Target, the ATP-dependent Clp protease adaptor ClpS from Leptospira ilyithenensis: MNQNPSEKTIIEDETEESSQNVYFSKVILFNDLINDFGHVEDCLMKICFKSKKEAKKIALEAHNNGKAICFIGSSEECETVAEKLSAEHLTVSINN

Starting design, an 84-residue minibinder: QESPDELVARLRRFLGDLSPSERRMFLRMRENMARFLAKNPDKYEELRDSLARFGANAFPDDPAMAERGAEFLRAILRQLKREQ

The site on ClpS includes strand residues F30 and V92 to I94, the loop from N31 to N35, loop residues H89 to T91, and helical S86. The binder faces it with helix 2, running past S21, M25 and N32, and helix 3, which carries S50, F54 and N57. All structures here are computed models of the two proteins together, and every binding outcome is a prediction from them, not a measurement.

## Mutant 1: positions 28 and 47

R to Y at position 28, together with L to H at position 47, is predicted to weaken binding greatly. In the starting design, R28 on helix 2 hydrogen-bonds to the backbone of target S86, and L47 on helix 3 grazes target D32. The mutant cannot be placed reliably on the target, and either mutation could be responsible.

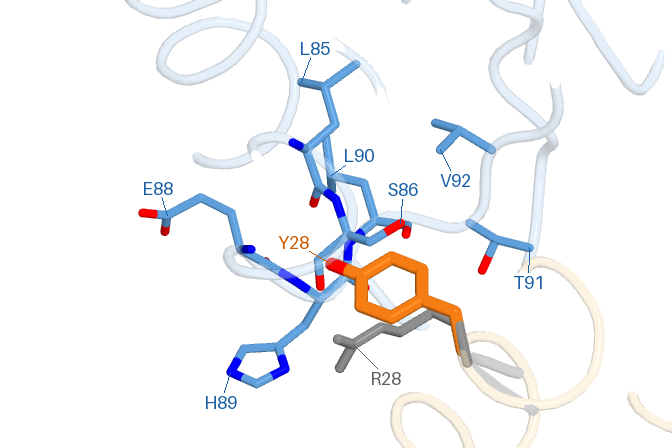
R to Y at position 28 is overlaid on the starting pose near target S86, H89 and T91, with the old side chain gray, the new one orange and target residues blue. Here and below, any dashes link polar atoms that lie close in one sampled model; the text goes by what most predictions agree on, which may be fewer bonds.

## Mutant 2: position 28

R to A at position 28 leaves predicted binding about the same. Alanine cannot reach target S86, and binder M25 loses touch with target T91. The arginine's hydrogen bond evidently contributes little on balance, so the starting design remains the working design.

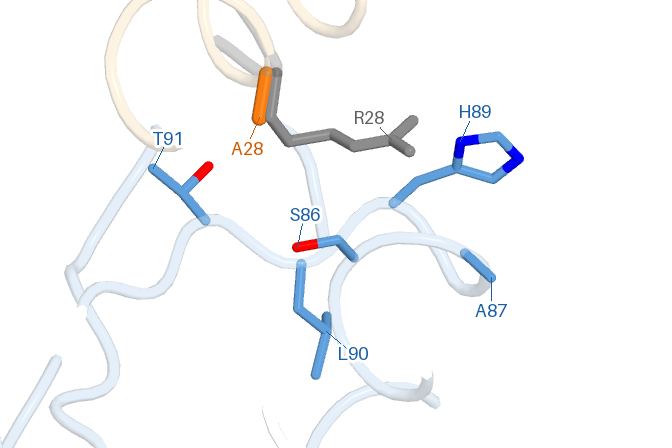
R to A at position 28 is shown with target S86, H89 and T91.

## Mutant 3: position 58

With A to G at position 58, the mutant scores far below the working design. A58 on helix 3 only brushes target F30, yet the glycine version has no dependable bound pose. Glycine may loosen the helix or remove a small but useful nonpolar surface.

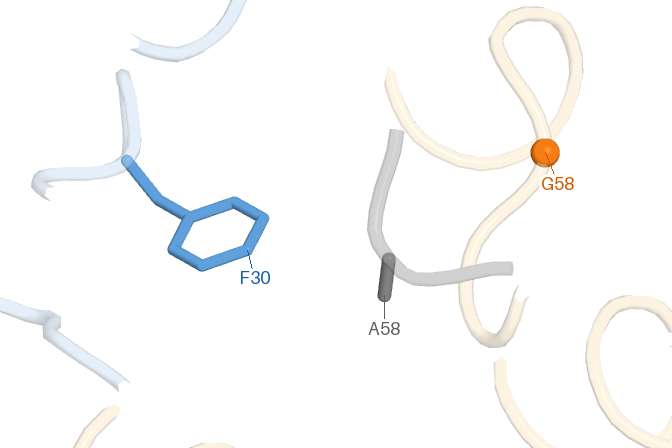
A to G at position 58 is overlaid on the starting pose beside target F30.

## Mutant 4: position 28

R to Q at position 28 is predicted to strengthen binding greatly. Glutamine gives up target S86 and rests against H89. Binder N32 trades its packing against H89 for a hydrogen bond to target D32, while binder M25 leaves T91. Since simply removing the arginine changed little, the gain probably comes from how a medium-length, neutral amide fits beside this loop. This becomes the working design.

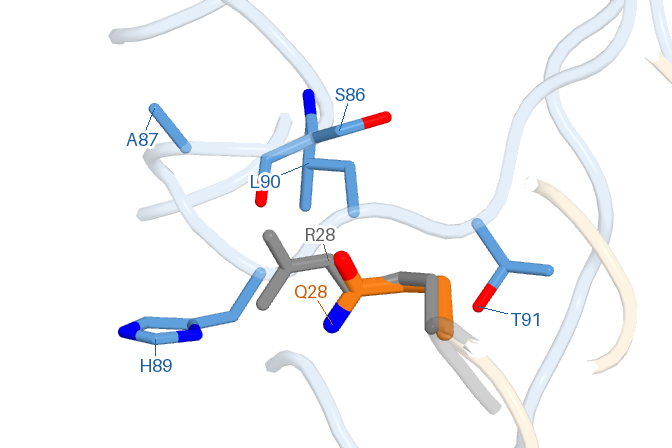
R to Q at position 28 is shown with target S86, H89 and T91.

## Mutant 5: position 57

N to D at position 57 makes no clear difference to predicted affinity. This helix 3 residue keeps its contact with target F30 and its backbone hydrogen bond to K67, which needs no particular side chain. It loses G66, while binder F36 picks up target L33. The mutation is set aside.

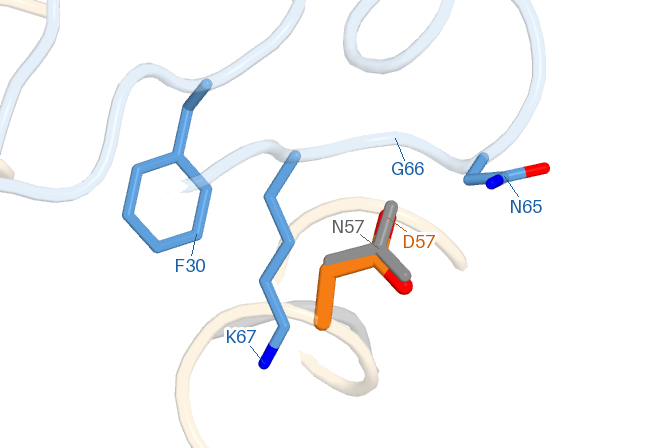
N to D at position 57 is shown with target F30, G66 and K67.

## Mutant 6: position 53

R to Q at position 53 scores level with the working design and is not kept. R53 on helix 3 hydrogen-bonds to the backbone of target N64, whereas the shorter glutamine finds no lasting partner. Binder M25 regains target T91. The arginine's bond appears dispensable.

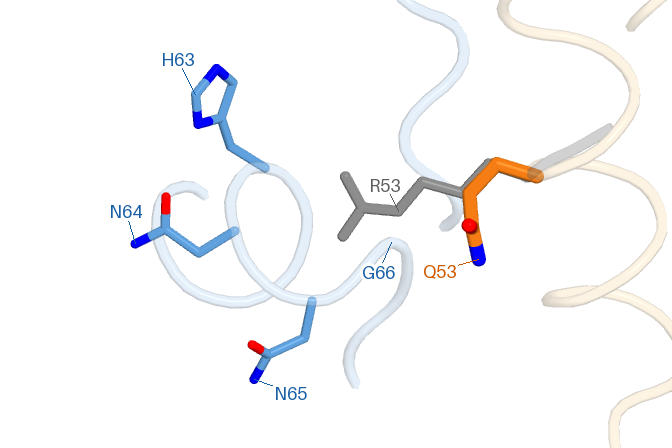
R to Q at position 53 is shown with target H63, N64 and N65.

## Mutant 7: positions 29 and 54

Combining M to S at position 29 with F to S at position 54 gives a much poorer predicted binder. M29 on helix 2 lies against target D32, and F54 on helix 3 covers target F30 and T91. With both shortened to serine, the binding arrangement becomes uncertain. Lost nonpolar bulk is a likely cause, though the two effects cannot be separated.

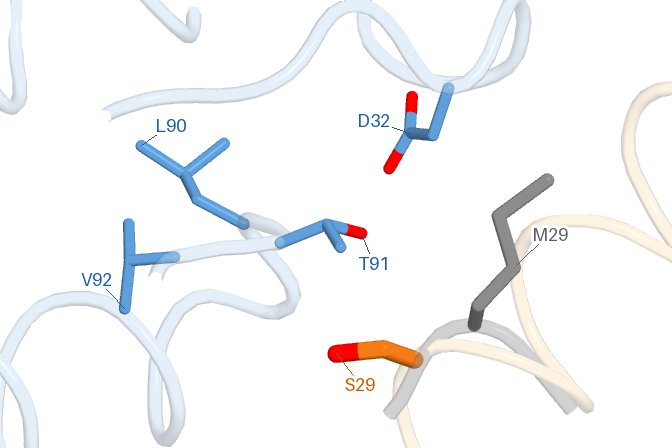
M to S at position 29 is overlaid on the working design's pose near target D32 and T91.

## Mutant 8: position 24

R to L at position 24 is expected to reduce affinity sharply. R24 on helix 2 forms a salt bridge with target E79, while leucine holds no consistent contact. Binder Q28 also slips off H89, although M25 gains T91. This edge of the site seems to suit a long, polar side chain better than a shorter hydrophobic one.

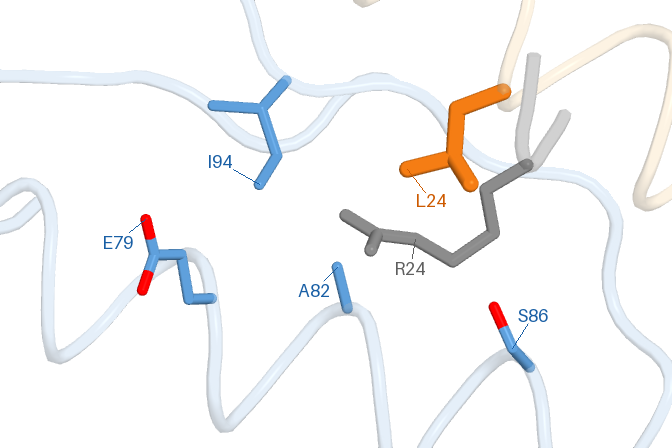
R to L at position 24 is shown with target E79, A82 and S86.

## Mutant 9: position 35

After R to H at position 35, predicted binding is essentially unchanged. Either residue on helix 2 can lean against target H89. Nearby contacts reshuffle: binder Q28 leaves H89 to hydrogen-bond with S86, N32 moves from target D32 and I34 toward H89, and M25 meets T91. These trades may cancel, and R35 stays.

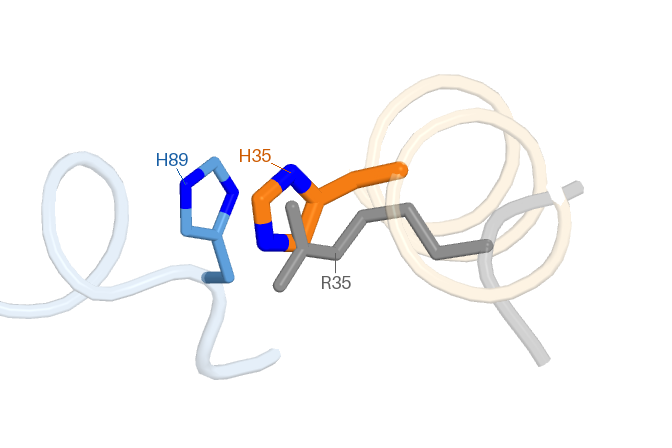
R to H at position 35 is shown with target H89.

## Mutant 10: position 21

The mutant with S to A at position 21 is predicted to bind more weakly. S21 on helix 2 sits against target I94 and hydrogen-bonds to its backbone. Alanine has no hydroxyl and only skims I94, suggesting that the serine helps hold the helix to the strand. The Q28–H89 contact and the bond from binder N32 to target D32 also go, though N32 gains H89 and M25 gains T91.

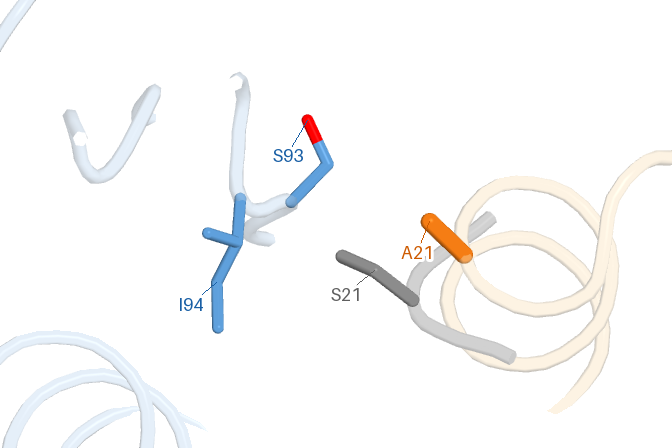
S to A at position 21 is shown with target S93 and I94.

## Mutant 11: position 25

M to W at position 25 is predicted to weaken binding severely. M25 on helix 2 nestles against target F30, V92 and S93, and the tryptophan version yields no trustworthy pose. The large, rigid ring is probably too much for the space above these strands.

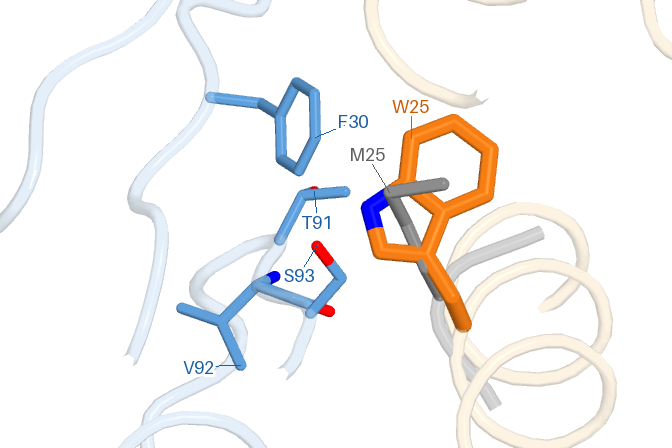
M to W at position 25 is shown with target F30, T91, V92 and S93.

## Mutant 12: positions 53 and 58

R to K at position 53, paired with A to R at position 58, scores far below the working design. These helix 3 positions previously met the backbone of target N64 and the side of F30, respectively, and now the pose is unresolved. Because position 53 tolerated glutamine, a long, charged residue crowding F30 is the likelier culprit, but it is not tested alone.

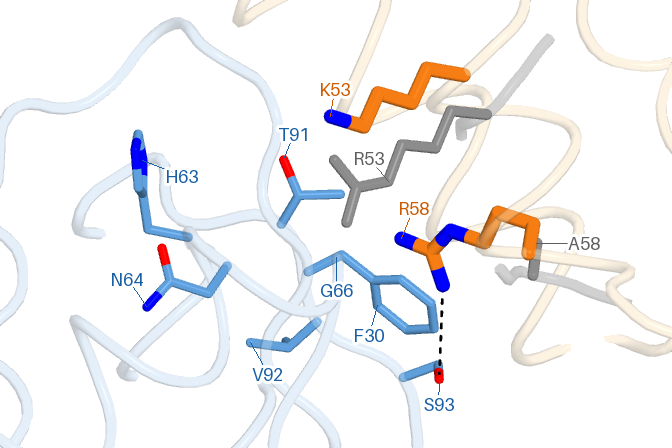
A to R at position 58 and R to K at position 53 are shown with target F30, N64 and G66.

## Mutant 13: positions 25 and 51

M to I at position 25, with L to M at position 51, is expected to enhance affinity. I25 keeps target F30 and S93 and exchanges V92 for T91, while position 51 on helix 3 has no persistent target contact before or after. Binder Q28 shifts from H89 to touch T91 and hydrogen-bond with S86, and N32 moves from I34 to H89.

The R24–E79 salt bridge disappears, so that particular pairing is not essential. Compact, branched isoleucine may suit the strand surface, but the credit belongs to the two mutations jointly. Both enter the working design.

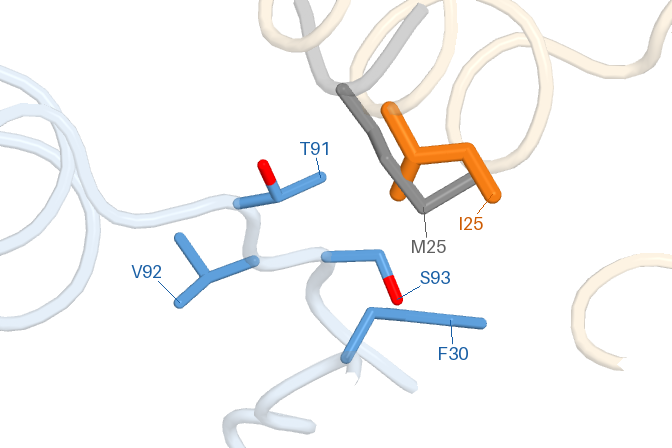
M to I at position 25 is shown with target F30, T91, V92 and S93.

## Mutant 14: positions 21 and 54

A much poorer predicted binder results from S to R at position 21 plus F to Y at position 54. In the working design, S21 lightly contacts target S93 and I94, and F54 lies against D32 and T91. The mutant has no well-defined pose. Arginine may crowd the strand, or the tyrosine hydroxyl may be buried without a partner.

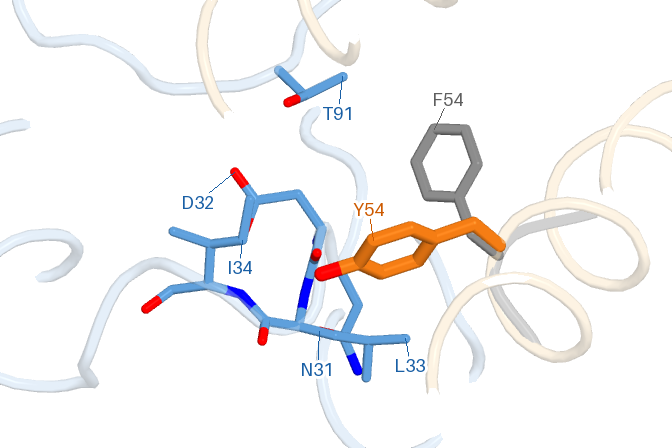
F to Y at position 54 is overlaid on the working design's pose near target N31, D32 and T91.

## Mutant 15: positions 35 and 50

R to F at position 35, alongside S to E at position 50, is predicted to weaken binding. F35 still touches target H89 but cannot make the hydrogen bond that R35 now provides. On helix 3, E50 meets target L33 as serine did, putting a charge beside a nonpolar side chain. Either could explain the loss, and neither is kept.

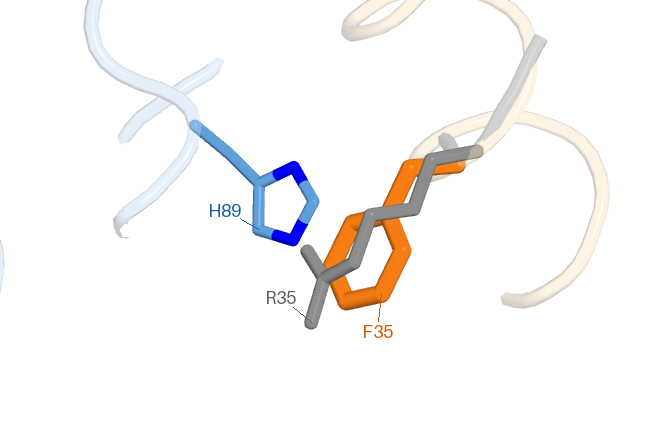
R to F at position 35 is shown with target H89.

## Mutant 16: position 57

N to D at position 57, now in the I25 and M51 background, is predicted to bind more tightly than the working design. N57 rested against target G66, whereas D57 only grazes L33, N65 and G66, so its own contacts do not explain the gain.

On helix 2, R24 picks up target V92 and Q28 picks up H89 and L90, while the Q28–S86 and N32–T91 hydrogen bonds and the M29–I34 contact are lost. A resettling of the binder may be responsible. The mutation is kept, and its earlier neutral result suggests that its value depends on the surrounding sequence.

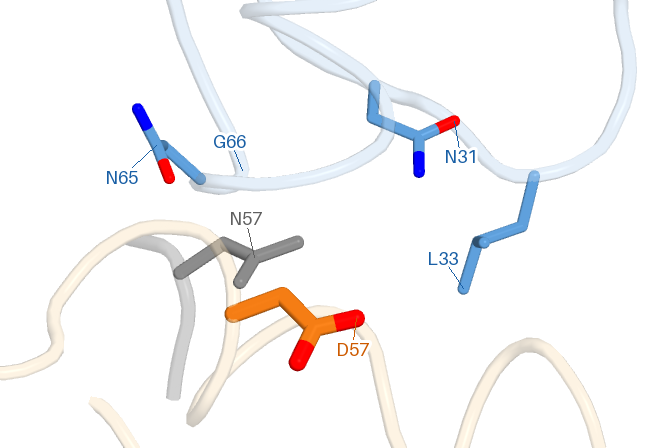
N to D at position 57 is shown with target L33, N65 and G66.

## What ClpS wants from a binder

The best design overall carries I25, Q28, M51 and D57, and is a far better predicted binder than the start, with a confidently modeled interface.

Its sequence: QESPDELVARLRRFLGDLSPSERRIFLQMRENMARFLAKNPDKYEELRDSMARFGADAFPDDPAMAERGAEFLRAILRQLKREQ

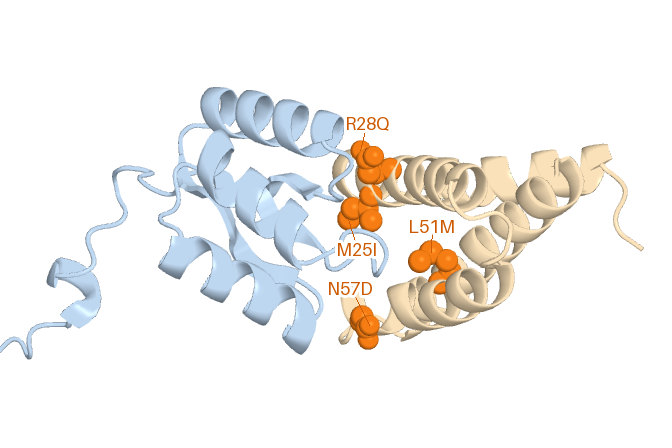
The whole final complex is shown with the target pale blue, the binder pale orange and the side chains that differ from the start as orange spheres.

On helix 2, the predictions favor a medium-sized hydrophobic residue at position 25, against target F30, T91 and S93, with polar residues around it. Glutamine at 28, lying along target S86 and H89 to T91, gives the largest predicted gain. Serine at 21 bonds to the I94 backbone, and arginine at 24 ends up bonding to S86 and touching V92. Binder N32 links target D32 and the H89 backbone, while position 35 accepts arginine or histidine beside H89.

The target's N31 to I34 loop is covered largely by nonpolar binder residues: M29 and F54 at D32, and F36, L47 and M51 at I34. On helix 3, the predictions also favor keeping alanine at 58 beside F30, and aspartate at 57 once I25 and M51 are present.

They argue against tryptophan at 25, leucine at 24, glycine at 58 and, less strongly, alanine at 21. Replacing F54, or putting arginine at 21 or 58, also looks risky, though those mutations are seen only in pairs.